The target is a Variovorax protein annotated as containing a prepilin-type processing-associated H-X9-DG domain. The sequence used here may represent only one domain.

Target sequence: MGVELGGRREAIPPCPRGAAAFKSKTVCLESIAGNPAVGILWGLPLNFTRDGANVNFVDGRVQLITFAVSRDQNYQRLKATLAERYGPAHMVETAHVTANSGAVLSSEESTWGGPNVVIALSERSGSIDRSVVIFGYLPLGEKKRRDDARDAKSNASKL

The site lies mostly on β-strands, with neighbouring loops and a little helix, and mixes hydrophobic with polar side chains. The binder is a 65-residue miniprotein made of strands followed by a helix.

Starting binder: MKEVEKLEVTPTSYVTLYRVSDNILEVVAVLNGAEASFKVSEEKAREFAEGYLKFLRLVDRRDRQ

All structures and outcomes here come from computation, with nothing measured at the bench. Each candidate is built on the running best and compared with it, and mutations always refer to the binder.

## Candidate 1: K44Y+F48Y

Two helix residues become tyrosine. Their original contacts are unknown, because the starting binder cannot be placed reliably on the target. Predicted affinity is essentially unchanged. Placement remains uncertain, and the start stays the running best.

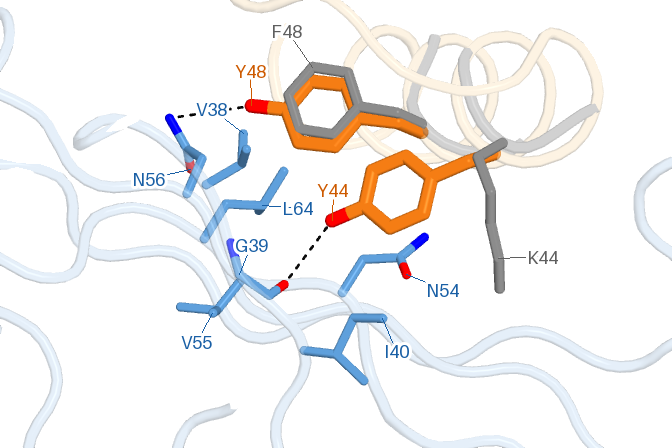
K44Y+F48Y near target I40, N54 and N56, with old side chains gray, new ones orange and target residues blue. Each close-up shows one of several predicted models, with close polar atoms joined by dashes; the discussion ignores those that don't recur across predictions.

## Candidate 2: K44L

The same lysine, its partners still unknown, becomes leucine. Predicted affinity falls, and the mutation is dropped. There is no trustworthy binding geometry to explain why.

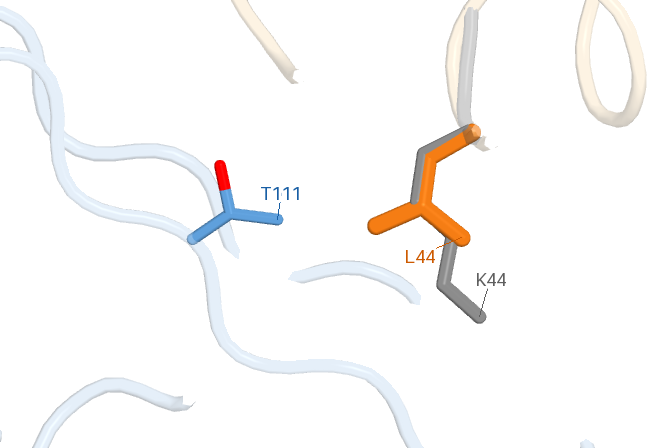
K44L and target T111, with the old binder laid onto the new pose.

## Candidate 3: G51N

Asparagine replaces a helix glycine with no established contacts. Predicted affinity rises, making this the running best. The binder now has a defined position, with N51 against target T66. Both the added contact and the removal of a flexible glycine from the helix may help.

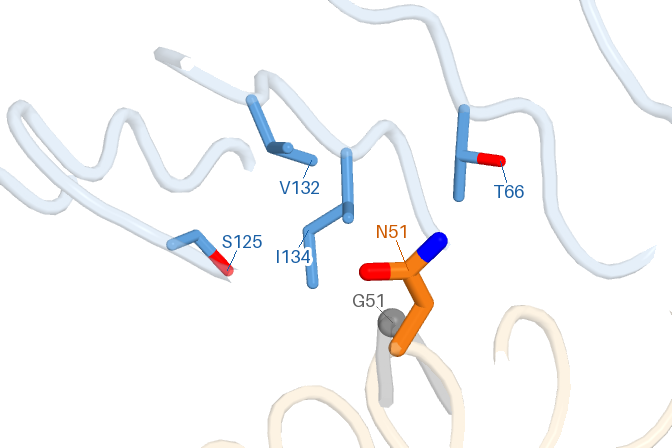
G51N with target T66, S125, V132 and I134.

## Candidate 4: R62L

Near the helix end, binder R62 hydrogen-bonds to the backbone of target G114 and P115 and rests against L138. With leucine here, predicted affinity rises, and the mutation is kept. L62 nestles against target V118 and L138, suggesting that hydrophobic packing is worth more here than the arginine's hydrogen bonds.

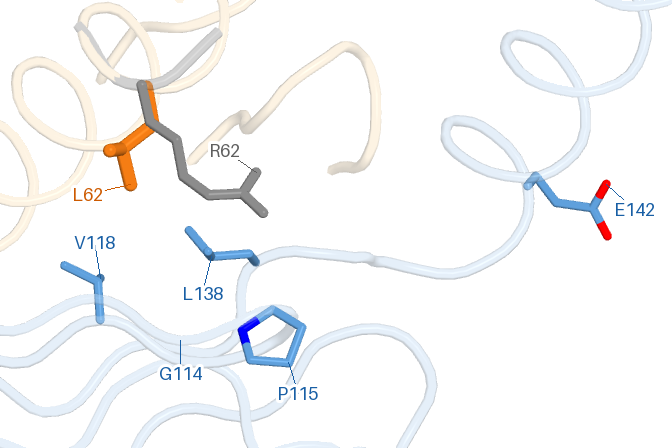
R62L with target G114, P115, V118 and L138.

## Candidate 5: L31M+A36G+K44R

On the binder's strands, L31 grazes target Q63 and Y137, and A36 grazes target A37, F57 and V58. Helix residue K44 just reaches target N54. Predicted affinity rises, and all three mutations carry forward.

M31 lies against target L138, G36 has no stable partner, and R44 contacts target I32 while hydrogen-bonding to N54. The longer reach of methionine and arginine may help, but their contributions cannot be separated.

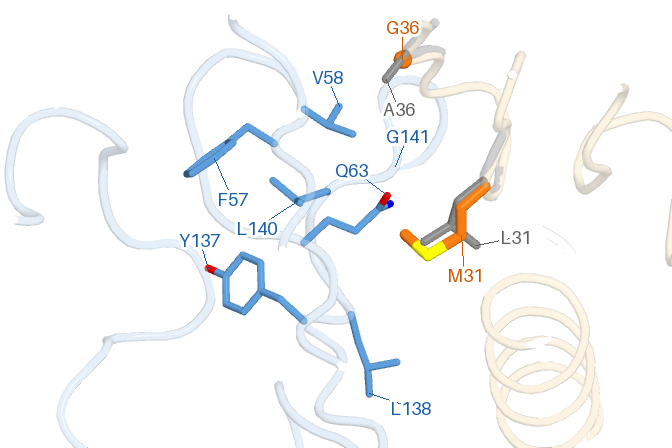
L31M+A36G with target F57, V58, Q63, Y137 and L138.

## Candidate 6: K39H

Histidine replaces a strand lysine whose backbone hydrogen-bonds to target N35. Predicted affinity falls sharply, so lysine stays. The backbone bond survives, leaving the loss unexplained by the contacts.

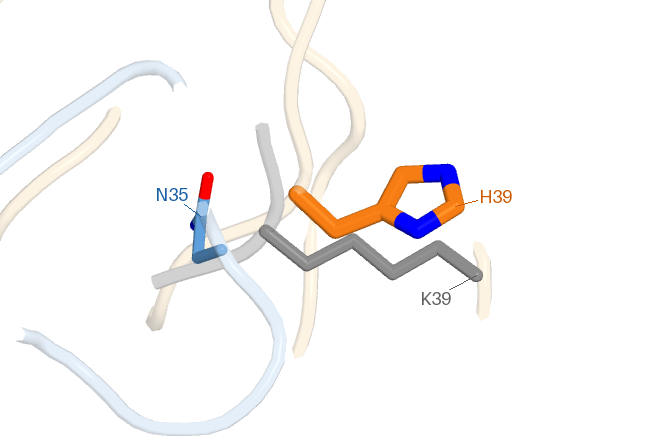
K39H beside target N35.

## Candidate 7: F38L+E47V+F48A

Binder strand residue F38 covers target A37 and V38. On the helix, E47 forms a salt bridge with target R130, and F48 leans on target N56. The result is a large fall in predicted affinity, and the set is discarded. The binder can no longer be placed reliably, plausibly because it gives up aromatic surface and a charge pair together.

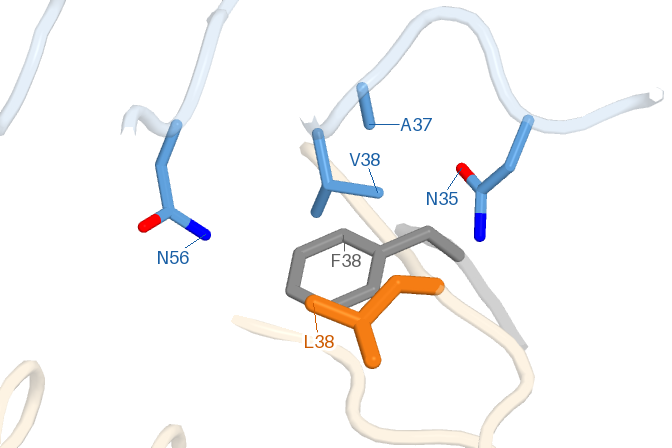
F38L with target N35, A37, V38 and N56.

## Candidate 8: Y52L

Helix residue Y52 both lies against target Q63 and hydrogen-bonds to it. With leucine, predicted affinity falls steeply, so tyrosine is retained. The binding geometry becomes uncertain. Leucine has neither ring nor hydroxyl, and either could matter beside a glutamine amide.

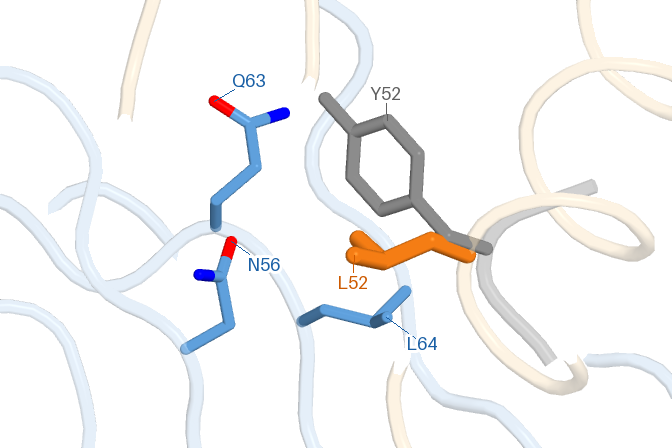
Y52L with target N56, Q63 and L64.

## Candidate 9: N32R+K39V+R44A

Binder loop residue N32 brushes target G141, K39 makes its backbone bond to target N35, and R44 engages target I32 and N54. Predicted affinity falls far below the running best, which stands. No dependable pose emerges. Alanine cannot reach R44's partners, though the other mutations may also contribute.

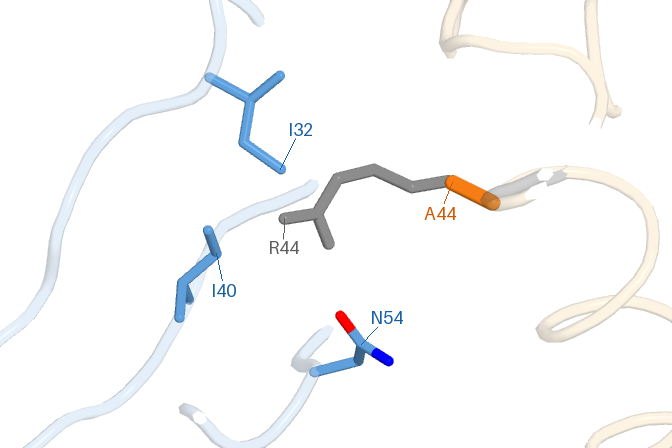
R44A with target I32, I40 and N54, the variant laid onto the earlier design's pose.

## Candidate 10: A34L+S37L+L58H

Two strand residues make only light contact, A34 with target V58, L140 and G141, and S37 with target A37. Helix residue L58 sits against target V118. Predicted affinity falls heavily, and none of the mutations is kept.

L34 finds no lasting partner, L37 skims target V58, and H58 meets target E109, T111 and A120, hydrogen-bonding to T111. Other contacts form too, but binder E47 loses its salt bridge and Y52 leaves target Q63. The new interactions apparently do not repay those lost.

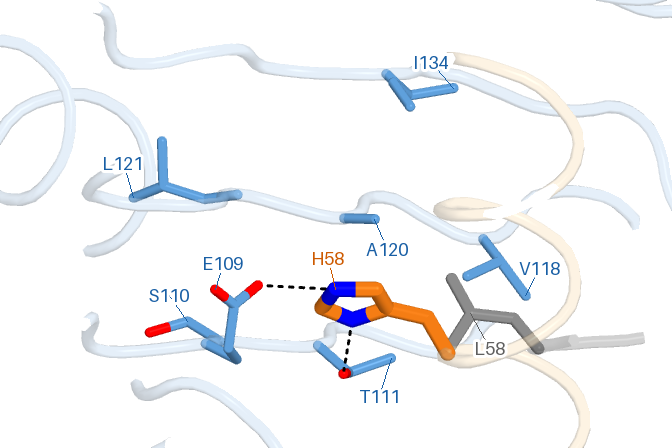
L58H with target E109, T111, V118 and A120.

## Candidate 11: Y52W+K54I+R61A

Along the helix, Y52 engages target Q63, while K54 hydrogen-bonds to target S122 and lies along I134. Binder R61 contacts target M91 and forms a salt bridge with E93. A steep fall in predicted affinity leaves the running best in place. The pose becomes unreliable, perhaps because several polar interactions are disturbed at once.

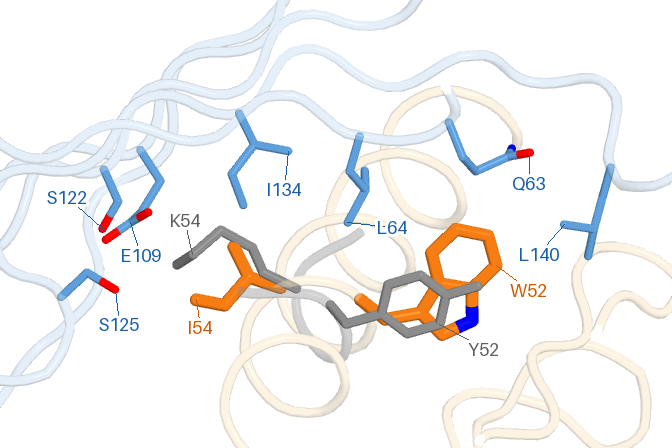
Y52W+K54I with target Q63, L64, S122 and I134.

## Candidate 12: F55V

Helix residue F55 spans target Q63, L64, V118 and G136. When it shrinks to valine, predicted affinity falls sharply, so phenylalanine stays.

V55 reaches only target V118 and G136. The binder shifts, gaining some packing elsewhere but losing the E47 salt bridge and contacts with target V38 and I32. The large ring probably seats the helix in a way that supports distant interactions.

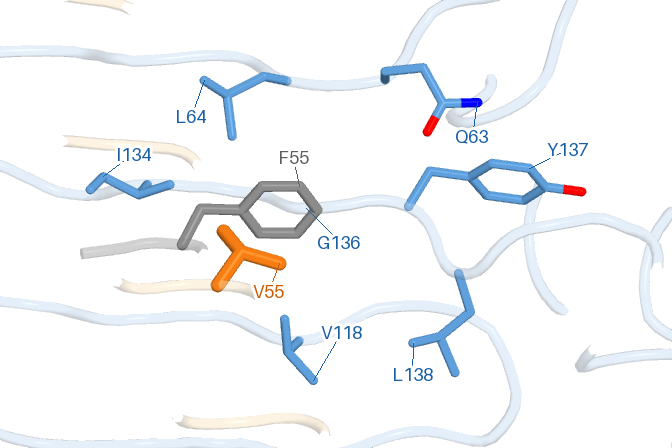
F55V with target Q63, L64, V118 and G136.

## Candidate 13: M31D+F38E

Acidic residues replace M31, which touches target L138, and F38, which covers target A37 and V38. Predicted affinity falls a long way, and the pair is rejected. Placement is now uncertain. A likely reason is the cost of stripping water from carboxylates next to nonpolar surface.

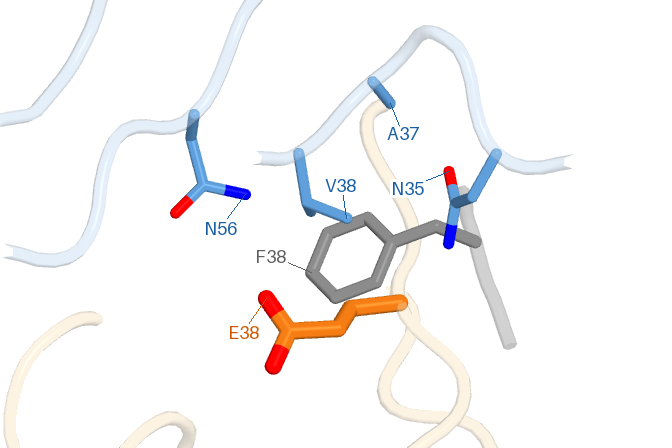
F38E with target N35, A37, V38 and N56.

## Candidate 14: G36S+K39E

On the binder's fourth strand, G36 has no stable contact, and K39 bonds through its backbone to target N35. Predicted affinity rises, giving a new running best.

S36 hydrogen-bonds to target N56, E39 preserves the backbone bond, and binder F38 gains contact with target N35. A small hydroxyl suits an asparagine partner, but neither mutation is tested alone.

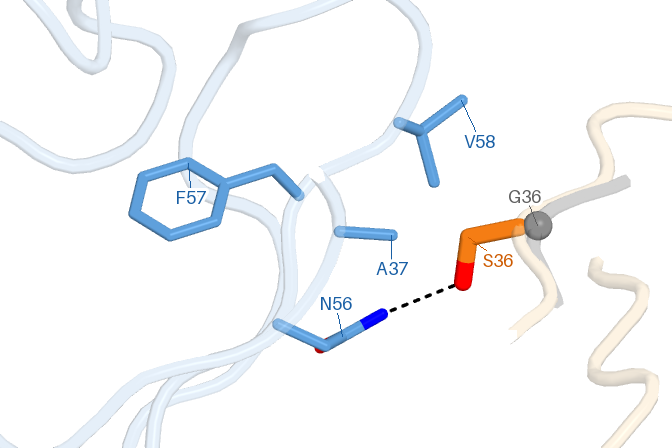
G36S with target A37, N56, F57 and V58.

## Candidate 15: T16V+E39D+R44Y

Strand residue T16 has no consistent target partner, and E39 bonds to target N35. Binder R44 now touches target I32 and I40 and hydrogen-bonds to N54. Predicted affinity falls greatly, and the running best is unchanged.

Neither V16 nor D39 holds a contact, and Y44 rests on target N54 without a hydrogen bond. The binder shifts, its helix meeting target G141 and R145 while its strands lose target L140 and the bond to N56. This rearrangement may account for the loss.

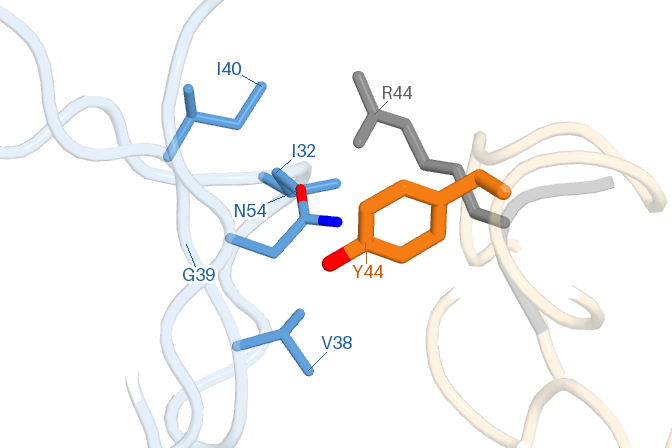
R44Y with target I32, I40 and N54.

## Candidate 16: E35D+F55I+L58I

Strand residue E35 grazes target V58, and F55 spans target Q63, L64, V118 and G136. Binder L58 now only brushes target T111, V118 and A120. There is a large fall in predicted affinity, and the set is dropped.

D35 has no firm contact, I55 meets target V118 and I134, and I58 meets target T111 and V118. Despite gains along the helix, the strands lose target L140 and the bond to N56. As with valine, a β-branched residue at 55 seems a poor substitute for the ring, although its effect is not isolated here.

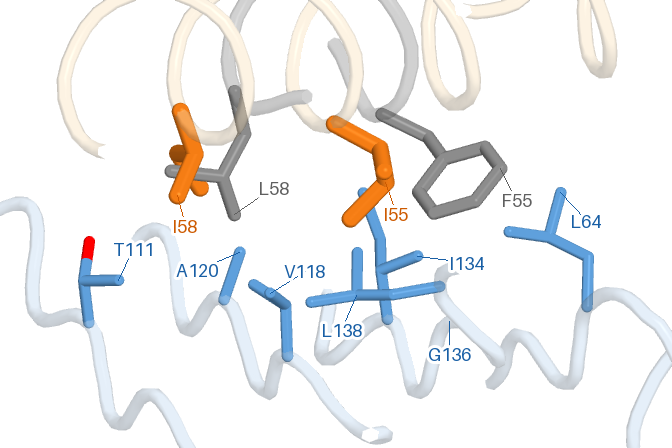
F55I+L58I with target L64, T111, V118, I134 and G136.

## Candidate 17: F38Y+R61I

Binder F38 covers target N35, A37 and V38, while R61 touches target M91 and pairs with E93. Predicted affinity falls steeply, and neither mutation is kept. Y38 retains target A37 and V38, I61 disengages, and binder A34 loses target L140. The missing salt bridge is a plausible cause, though the added hydroxyl could also be costly.

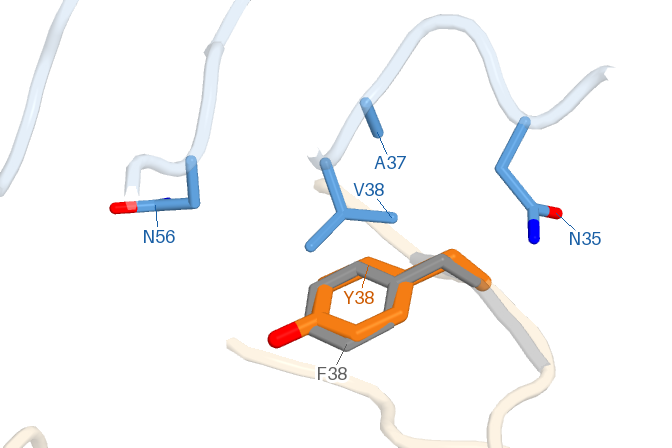
F38Y with target N35, A37, V38 and N56.

## What this target wants

The best design overall is candidate 14, with predicted affinity far above the start and a confidently modelled interface. Its net changes are L31M+A36S+K39E+K44R+G51N+R62L.

Final binder: MKEVEKLEVTPTSYVTLYRVSDNILEVVAVMNGAESSFEVSEERAREFAENYLKFLRLVDRLDRQ

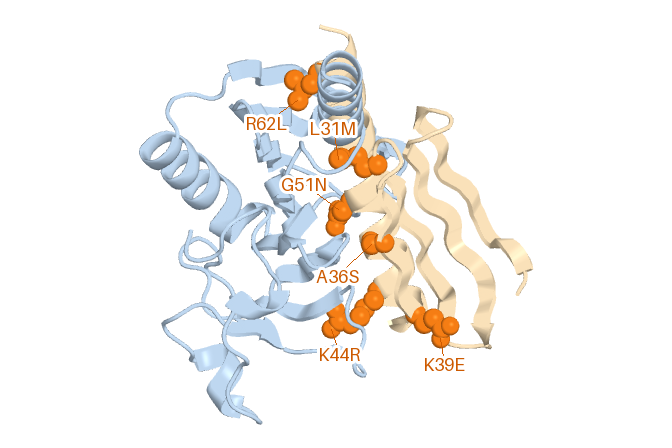
The final complex, with the target pale blue, the binder pale orange and side chains that differ from the start as orange spheres.

Single mutations give the clearest guidance. On the binder's helix, the predictions favor phenylalanine at 55 across target Q63, L64, V118 and G136, tyrosine at 52 against target Q63, asparagine over glycine at 51 beside target T66, and leucine over arginine at 62 beside target L138.

The remaining preferences rest mainly on combined mutations and are less certain. They point to hydrophobic residues at binder 31, 38 and 48, facing target L140, V38 and N56 respectively, and to serine at 36 with glutamate at 39, bonding to target N56 and N35. Long charged side chains complete the interface: binder R44, E47, K54 and R61 pair with target N54, R130, S122 and E93 respectively.

The predictions disfavor shrinking the interface aromatics, placing acids at 31 and 38 together, putting histidine at 39, and trading the charged helix contacts for nonpolar side chains.